Scientist: The target is a PASTA domain-containing protein from Micrococcales, possibly just one domain of it, and the binder is a nanobody.

Target: MSLREKWADQERERQAANEERVRVREAERAKEAYKNSPVGLAETAYQNGDQFFQVEMEVSSLAGSHSSFGSSENRLVQAASTAVTLGQIEALGWHLEHAGYVFVETGSTSTNRVLATGQGVVTKGHVAGIYLFRRAGQKKI

Starting nanobody: EVQLVESGGGLVQAGGSLRLSCVASGIIISKSAMAWYRQPPGNERDWVATIGYGKTAYADSVKGRFTVSRDNAKNTLYLQMNSLEPEDTATYYCWDLRNFIWGQGTLVTVSS

Modelled complex:
Amino acid sequence: MSLREKWADQERERQAANEERVRVREAERAKEAYKNSPVGLAETAYQNGDQFFQVEMEVSSLAGSHSSFGSSENRLVQAASTAVTLGQIEALGWHLEHAGYVFVETGSTSTNRVLATGQGVVTKGHVAGIYLFRRAGQKKI
Amino acid sequence: EVQLVESGGGLVQAGGSLRLSCVASGIIISKSAMAWYRQPPGNERDWVATIGYGKTAYADSVKGRFTVSRDNAKNTLYLQMNSLEPEDTATYYCWDLRNFIWGQGTLVTVSS
Repeated sequence: MSLREKWADQERERQAANEERVRVREAERAKEAYKNSPVGLAETAYQNGDQFFQVEMEVSSLAGSHSSFGSSENRLVQAASTAVTLGQIEALGWHLEHAGYVFVETGSTSTNRVLATGQGVVTKGHVAGIYLFRRAGQKKI
Repeated sequence: EVQLVESGGGLVQAGGSLRLSCVASGIIISKSAMAWYRQPPGNERDWVATIGYGKTAYADSVKGRFTVSRDNAKNTLYLQMNSLEPEDTATYYCWDLRNFIWGQGTLVTVSS
């Protein structure tokens, strides 16, 4: 085996090791993200024997933009499908007891209008749903 | 060592049926919430079904066509897929929600 072939093999091995390192880091990140997700928190609470589980989820967000003409718009943007997530939580052995909704303002920005007087204002925030679950009875299988 | 091994995938015509299996070792599946996910070619993994502690839940796209179940004596999770459509083409993965463990996947191809 030539020295060139040995160096090519070493580079291939180095690249494979780096790709594995990236893969492991991404997997660890995904696991932590899951643990902190509503479904992951529900699983942890169930395994802990909790009788109630409460979670906050962003239902929609208020997003806005400024145009070159100085106008602004604010709109609610659906964050994620909470209905799917609630169904997944109930499948884990929970029953949805109560839901409450609040708007959480996180800030605003303003800019001068190009063709008109005054300022355009962009409000930032979101609607949070607060969901209380009760441990459902476990049926025999 | 915890392992999940999916099987039962293959090529099937639209309208057909397949039954996927996920054999577990190193864990007791009756003590875990289990799920099926699928990854269509070139897309992200999508949730299909969950079987928890006496309850099941399904994605709207598969409700009424797919059934998740488990056989605790065989430590095996099943996904019965009926009335298959070309949009069901994907690699199907078994997931252990408690232990954060994925299987290797089994490919399902539904031809029109």

What does the site look like?

Colleague: It is mostly helical, taking in the target's K31, Y34, K35, E43, Y46, Q47 and a stretch from V84 to L92, with G93 in a loop. The nanobody reaches it through CDR2, CDR3 and framework residue W47. Numbering runs sequentially along each chain, with no antibody scheme. All structures and outcomes here are computed, and none has been checked by experiment.

Scientist: Each round mutates the best nanobody so far, the template. Would G to R at position 54, in CDR2, be a step backward?

Colleague: No, the prediction is more like standing still. The glycine has no steady contact, and arginine only grazes the target's A91, A136 and G137, which probably offers too little to matter. The template stays.

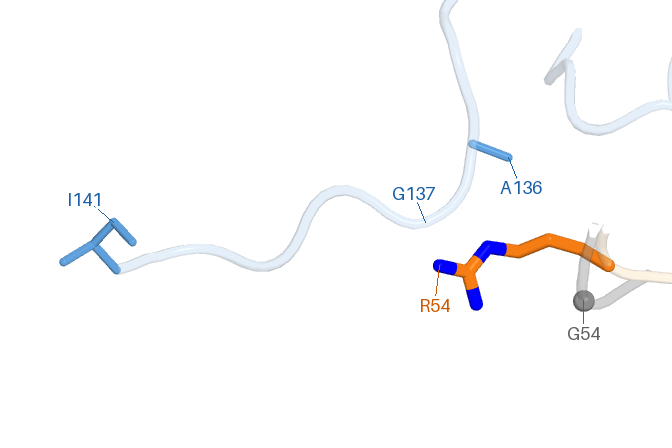
G to R at position 54 near the target's A136 and G137, with the old side chain gray, the new one orange and target residues blue. Dashes in these pictures mark polar contacts in a single prediction; the discussion ignores those that don't recur across predictions.

Scientist: Does G to Y at position 54 make it stick better?

Colleague: No, predicted binding stays roughly where it was. The ring rests against the target's G93 and A136, and the binder's K55 gains a salt bridge to target E90, but binder L97 loses its backbone hydrogen bond to target Y34. Gains and losses may cancel, and the mutation is dropped.

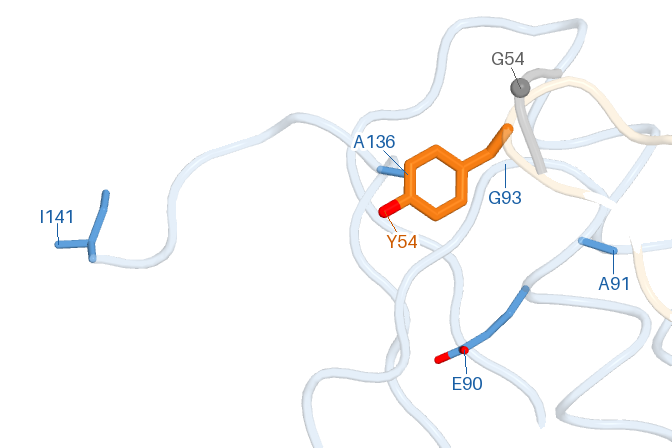
G to Y at position 54, with the target's E90, G93 and A136.

Scientist: Describe the change in affinity from T to V at position 50, Y to W at 53 and K to H at 55 in CDR2, plus L to K at 97 in CDR3.

Colleague: Predicted affinity falls sharply, and the model cannot place the binder reliably. In the template, T50 and K55 lean on the target's A91, while Y53 hydrogen-bonds to its E43 and Q47 and lies against Y46 and L92. All those positions change along with L97, so no one mutation can be blamed, and none is kept.

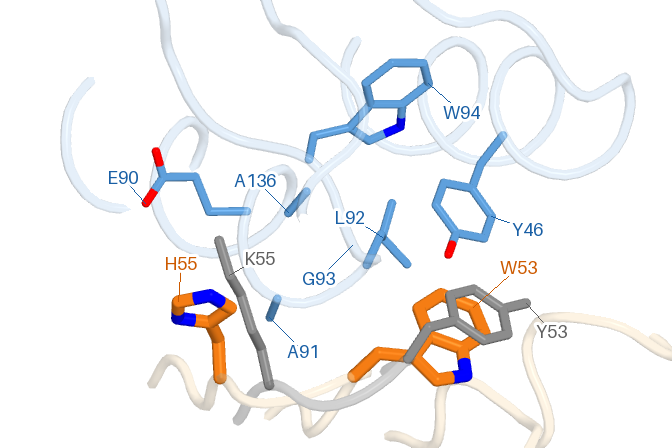
Y to W at position 53 and K to H at 55, with the target's Y46, E90, A91 and L92.

Scientist: Do G to M at position 52, Y to M at 53, L to Y at 97 and F to H at 100 make a better or a worse binder?

Colleague: A much worse one in the prediction, with no dependable docking, so the template stands. G52 normally shares a backbone hydrogen bond with the target's A91, and F100 covers its A30, K31 and Y34. Crowding at 52 or the loss of Y53's hydrogen bonds could contribute, but this round cannot separate the causes.

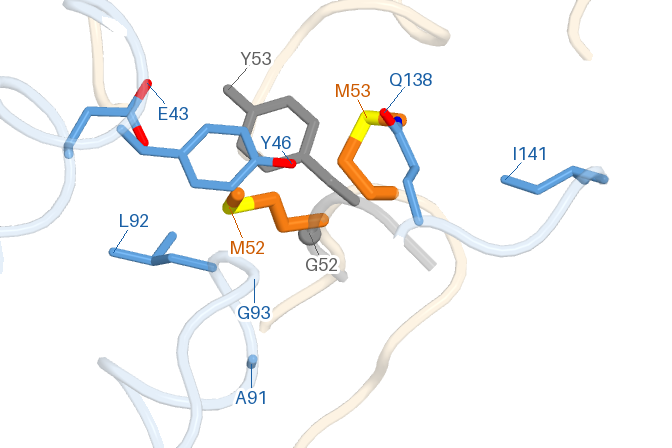
G to M at position 52 and Y to M at 53, laid onto the earlier design's pose near the target's E43, Y46, A91 and L92.

Scientist: Would R to K at position 98, in CDR3, set the binder back?

Colleague: No, it is predicted to hold its ground. Lysine lies against the target's Q47 as arginine does, so one long, positive side chain seems to stand in for the other, although binder L97's backbone hydrogen bond goes. Arginine stays.

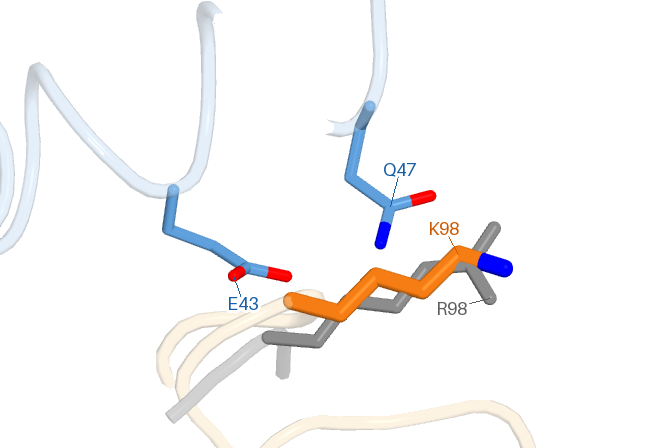
R to K at position 98, with the target's E43 and Q47.

Scientist: Does T to A at position 56, in CDR2, help it stick?

Colleague: No, computed binding is about the same. Both side chains merely brush the target's A91, suggesting a peripheral position. The binder also loses K55's contact with A91 and L97's backbone hydrogen bond, at no evident cost. The template is unchanged.

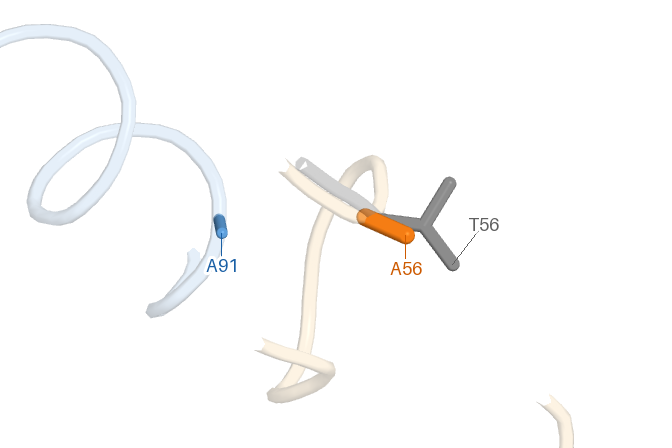
T to A at position 56, beside the target's A91.

Scientist: What happens to affinity with T to S at position 50, G to L at 54, A to Q at 57 and W to N at 95?

Colleague: Predicted affinity drops steeply, and no trustworthy complex emerges, so the set is discarded. In the template, T50 meets the target's A91, A57 skims G87 and A91, and W95 in CDR3 sits against Y34. Position 54 has already accepted large residues, which makes losing the tryptophan ring a more plausible suspect, though an unproven one.

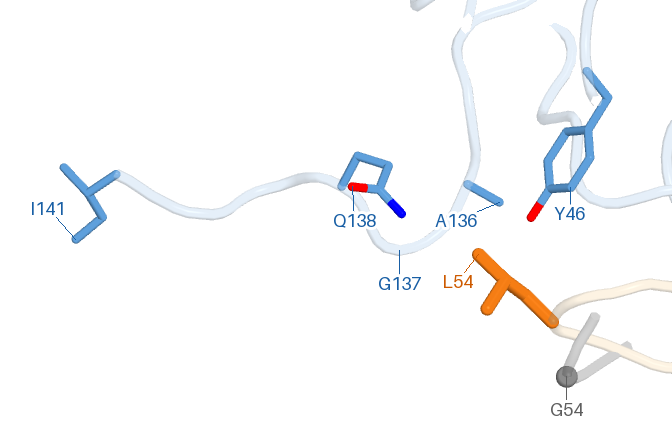
G to L at position 54, with the target's Y46, A136 and G137.

Scientist: Is the binder better or worse with G to S at position 52 alone?

Colleague: Far worse, by prediction, with no credible binding position. Glycine brings the binder's backbone close enough to hydrogen-bond with that of the target's A91. Even serine may be too large there, or unable to adopt the same backbone shape. Glycine stays.

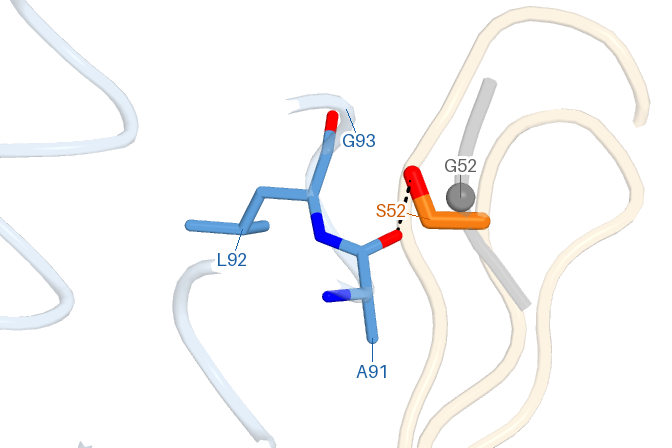
G to S at position 52, with the target's A91, L92 and G93.

Scientist: Would F to L at position 100, in CDR3, be a step backward?

Colleague: No, a predicted step forward. Leucine keeps phenylalanine's contacts with the target's K31 and Y34, trades A30 for K35, and adds a backbone hydrogen bond to K31. The smaller, branched side chain may let the loop settle closer to the helix, outweighing the loss of T50's contact with A91 and L97's bond to Y34. This becomes the template.

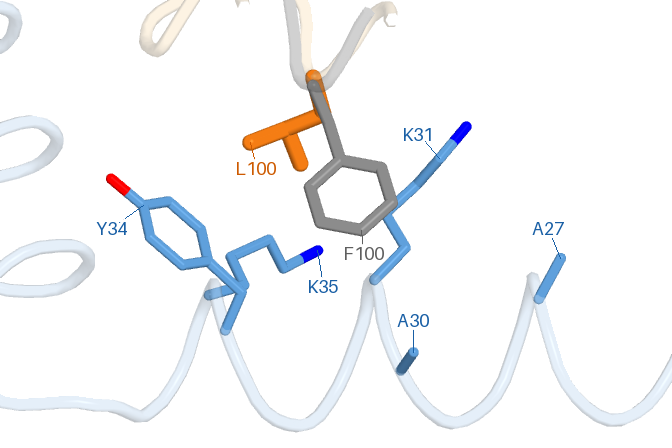
F to L at position 100, with the target's K31, Y34 and K35.

Scientist: Does it stick better with Y to T at position 53, T to Q at 56, L to Y at 97 and R to A at 98?

Colleague: No, modelled binding hardly moves. T53 gives up tyrosine's hydrogen bonds and packing, A98 loses arginine's hydrogen bond to the target's Q47, and Q56 remains peripheral. However, Y97 adds target Y34 to leucine's contacts with E43 and L92, and the binder's R45, T50 and W95 gain contacts. Those may compensate, but the set is not adopted.

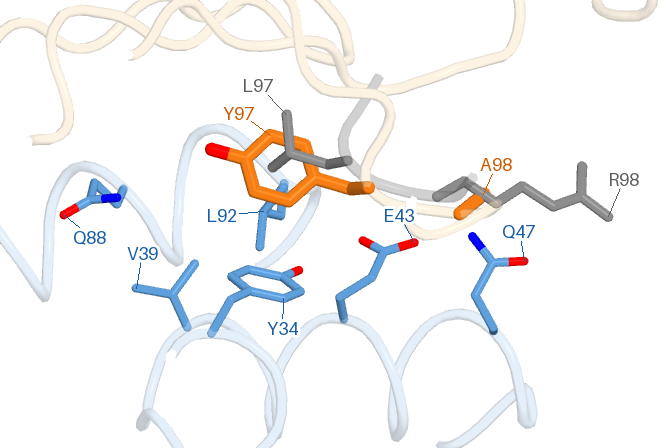
L to Y at position 97 and R to A at 98, with the target's Y34, E43, Q47 and L92.

Scientist: Describe the effect on affinity of G to L at position 52.

Colleague: Predicted affinity plunges, and the binder's placement becomes uncertain. In this template the glycine only lightly meets the target's A91 and L92, yet serine, leucine and, in combination, methionine all fare badly here. Its value probably lies in its small size or backbone freedom, and it stays.

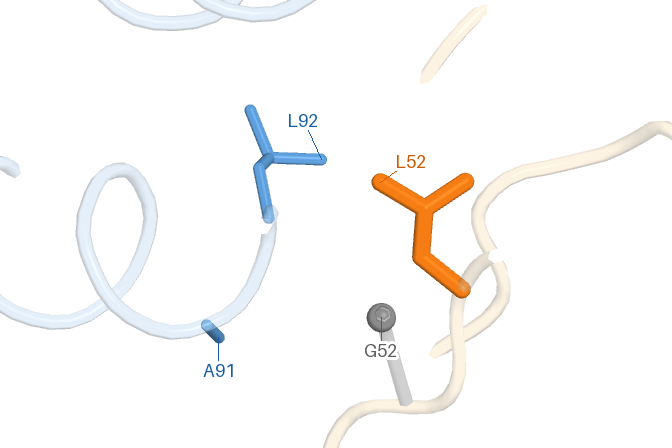
G to L at position 52, with the target's A91 and L92.

Scientist: Do Y to H at position 53, G to A at 54, A to F at 57 and R to S at 98 give a better or a worse binder?

Colleague: A better one, as modelled. H53 loses tyrosine's hydrogen bond to the target's Q47 but keeps the one to E43 and the contacts with Y46 and L92. A54 and the binder's K55 join it in backbone hydrogen bonds to target A91. F57 spreads over V84, G87 and Q88, a surface alanine scarcely reaches, and S98 hydrogen-bonds to E43 where arginine bonds to Q47. The credit cannot be divided, and all four enter the template.

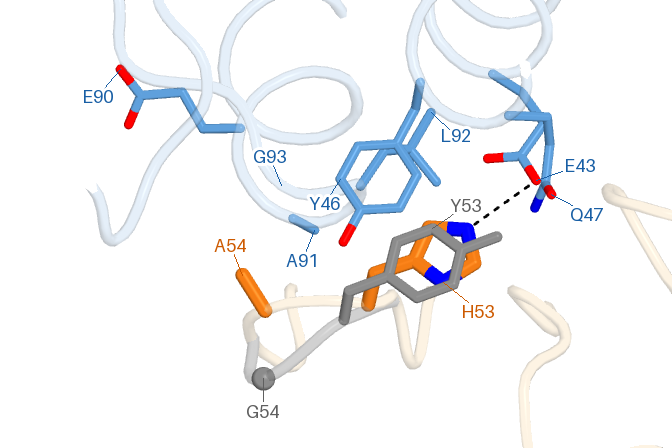
Y to H at position 53 and G to A at 54, with the target's E43, Y46, A91 and L92.

Scientist: Would L to I at position 97 be a step backward?

Colleague: No, the prediction moves forward. Leucine in this template contacts only the target's Y34, whereas isoleucine also reaches E43 and L92, and the binder's W95 gains a hydrogen bond to Y34. Branching nearer the backbone may fit the space between those helices better. Isoleucine joins the template.

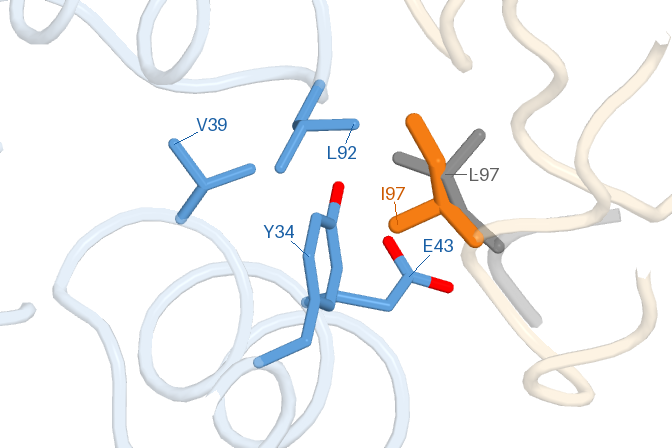
L to I at position 97, with the target's Y34, E43 and L92.

Scientist: Does W to G at position 95 make it stick better?

Colleague: No, predicted binding worsens. Tryptophan both rests against the target's Y34 and hydrogen-bonds to it, while glycine makes no steady contact, and binder L100 loses its backbone bond to K31. New hydrogen bonds from the binder's Y37 to Y34 and from S98 to Q47 apparently cannot replace the large ring. Tryptophan stays.

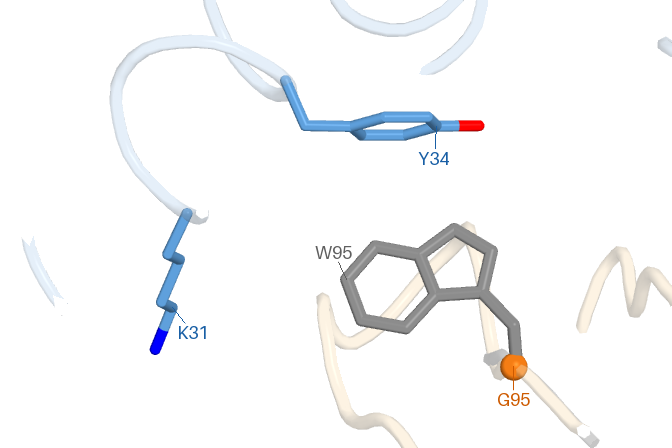
W to G at position 95, with the target's K31 and Y34.

Scientist: How does affinity change with H to R at position 53, F to V at 57, I to L at 97 and S to R at 98?

Colleague: Predicted affinity holds steady. R53 forms a salt bridge with the target's E43 and a hydrogen bond to L92's backbone, while R98 turns from E43 to Q47. V57 trades V84 and G87 for A91, L97 retreats to Y34 alone, and the binder's K55, W95 and L100 lose hydrogen bonds. The charge pairing may offset those losses. The template remains.

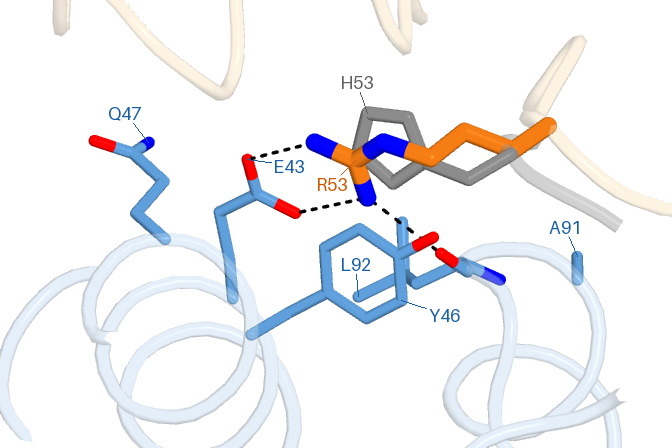
H to R at position 53, with the target's E43, Y46, A91 and L92.

Scientist: Is it a better or a worse binder with S to T at position 32, F to A at 57, I to L at 97 and L to F at 100?

Colleague: A far worse one is predicted, so none is kept. Position 32, in CDR1, makes no steady contact either way. A57 gives up the ring's coverage of the target's V84 and Q88, L97 loses E43 and L92, and F100 lacks the backbone bond to K31. Undoing earlier gains together is the likely cause, despite a new hydrogen bond from binder S98 to target Q47.

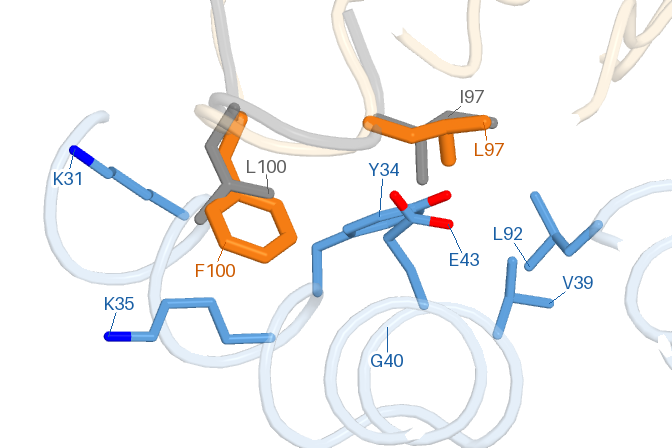
L to F at position 100 and I to L at 97, with the target's K31, Y34, E43 and L92.

Scientist: Which design comes out best overall?

Colleague: The one carrying H53, A54, F57, I97, S98 and L100. It is predicted to bind far better than the start, with a confidently modelled interface.

Final nanobody: EVQLVESGGGLVQAGGSLRLSCVASGIIISKSAMAWYRQPPGNERDWVATIGHAKTFYADSVKGRFTVSRDNAKNTLYLQMNSLEPEDTATYYCWDISNLIWGQGTLVTVSS

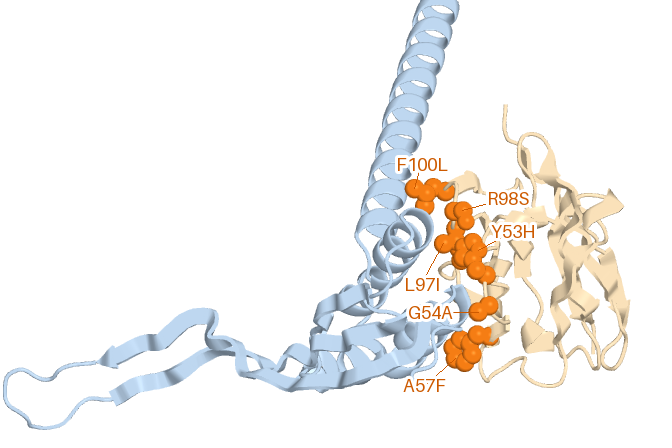
The whole final complex, with the target pale blue, the binder pale orange and side chains that differ from the start as orange spheres.

Scientist: So what does this target want from a binder?

Colleague: The predictions favor a CDR2 whose backbone at 53 to 55 hydrogen-bonds to the target's A91, with glycine kept at 52. Position 53 suits a side chain that can bond to target E43 while covering Y46 and L92, such as histidine. Binder K55 pairs with target E90, and W47 and an aromatic at 57 cover V84 and Q88, though the support for 53 and 57 comes from combined mutations.

In CDR3, the predictions favor tryptophan at 95, isoleucine at 97 and leucine at 100, all gathered around the target's Y34, with S98 bonding to E43. Positions 54, 56 and 98 appear more forgiving. They argue against adding a side chain at 52, removing the ring at 95, or giving up the contacts at 57, 97 and 100 together.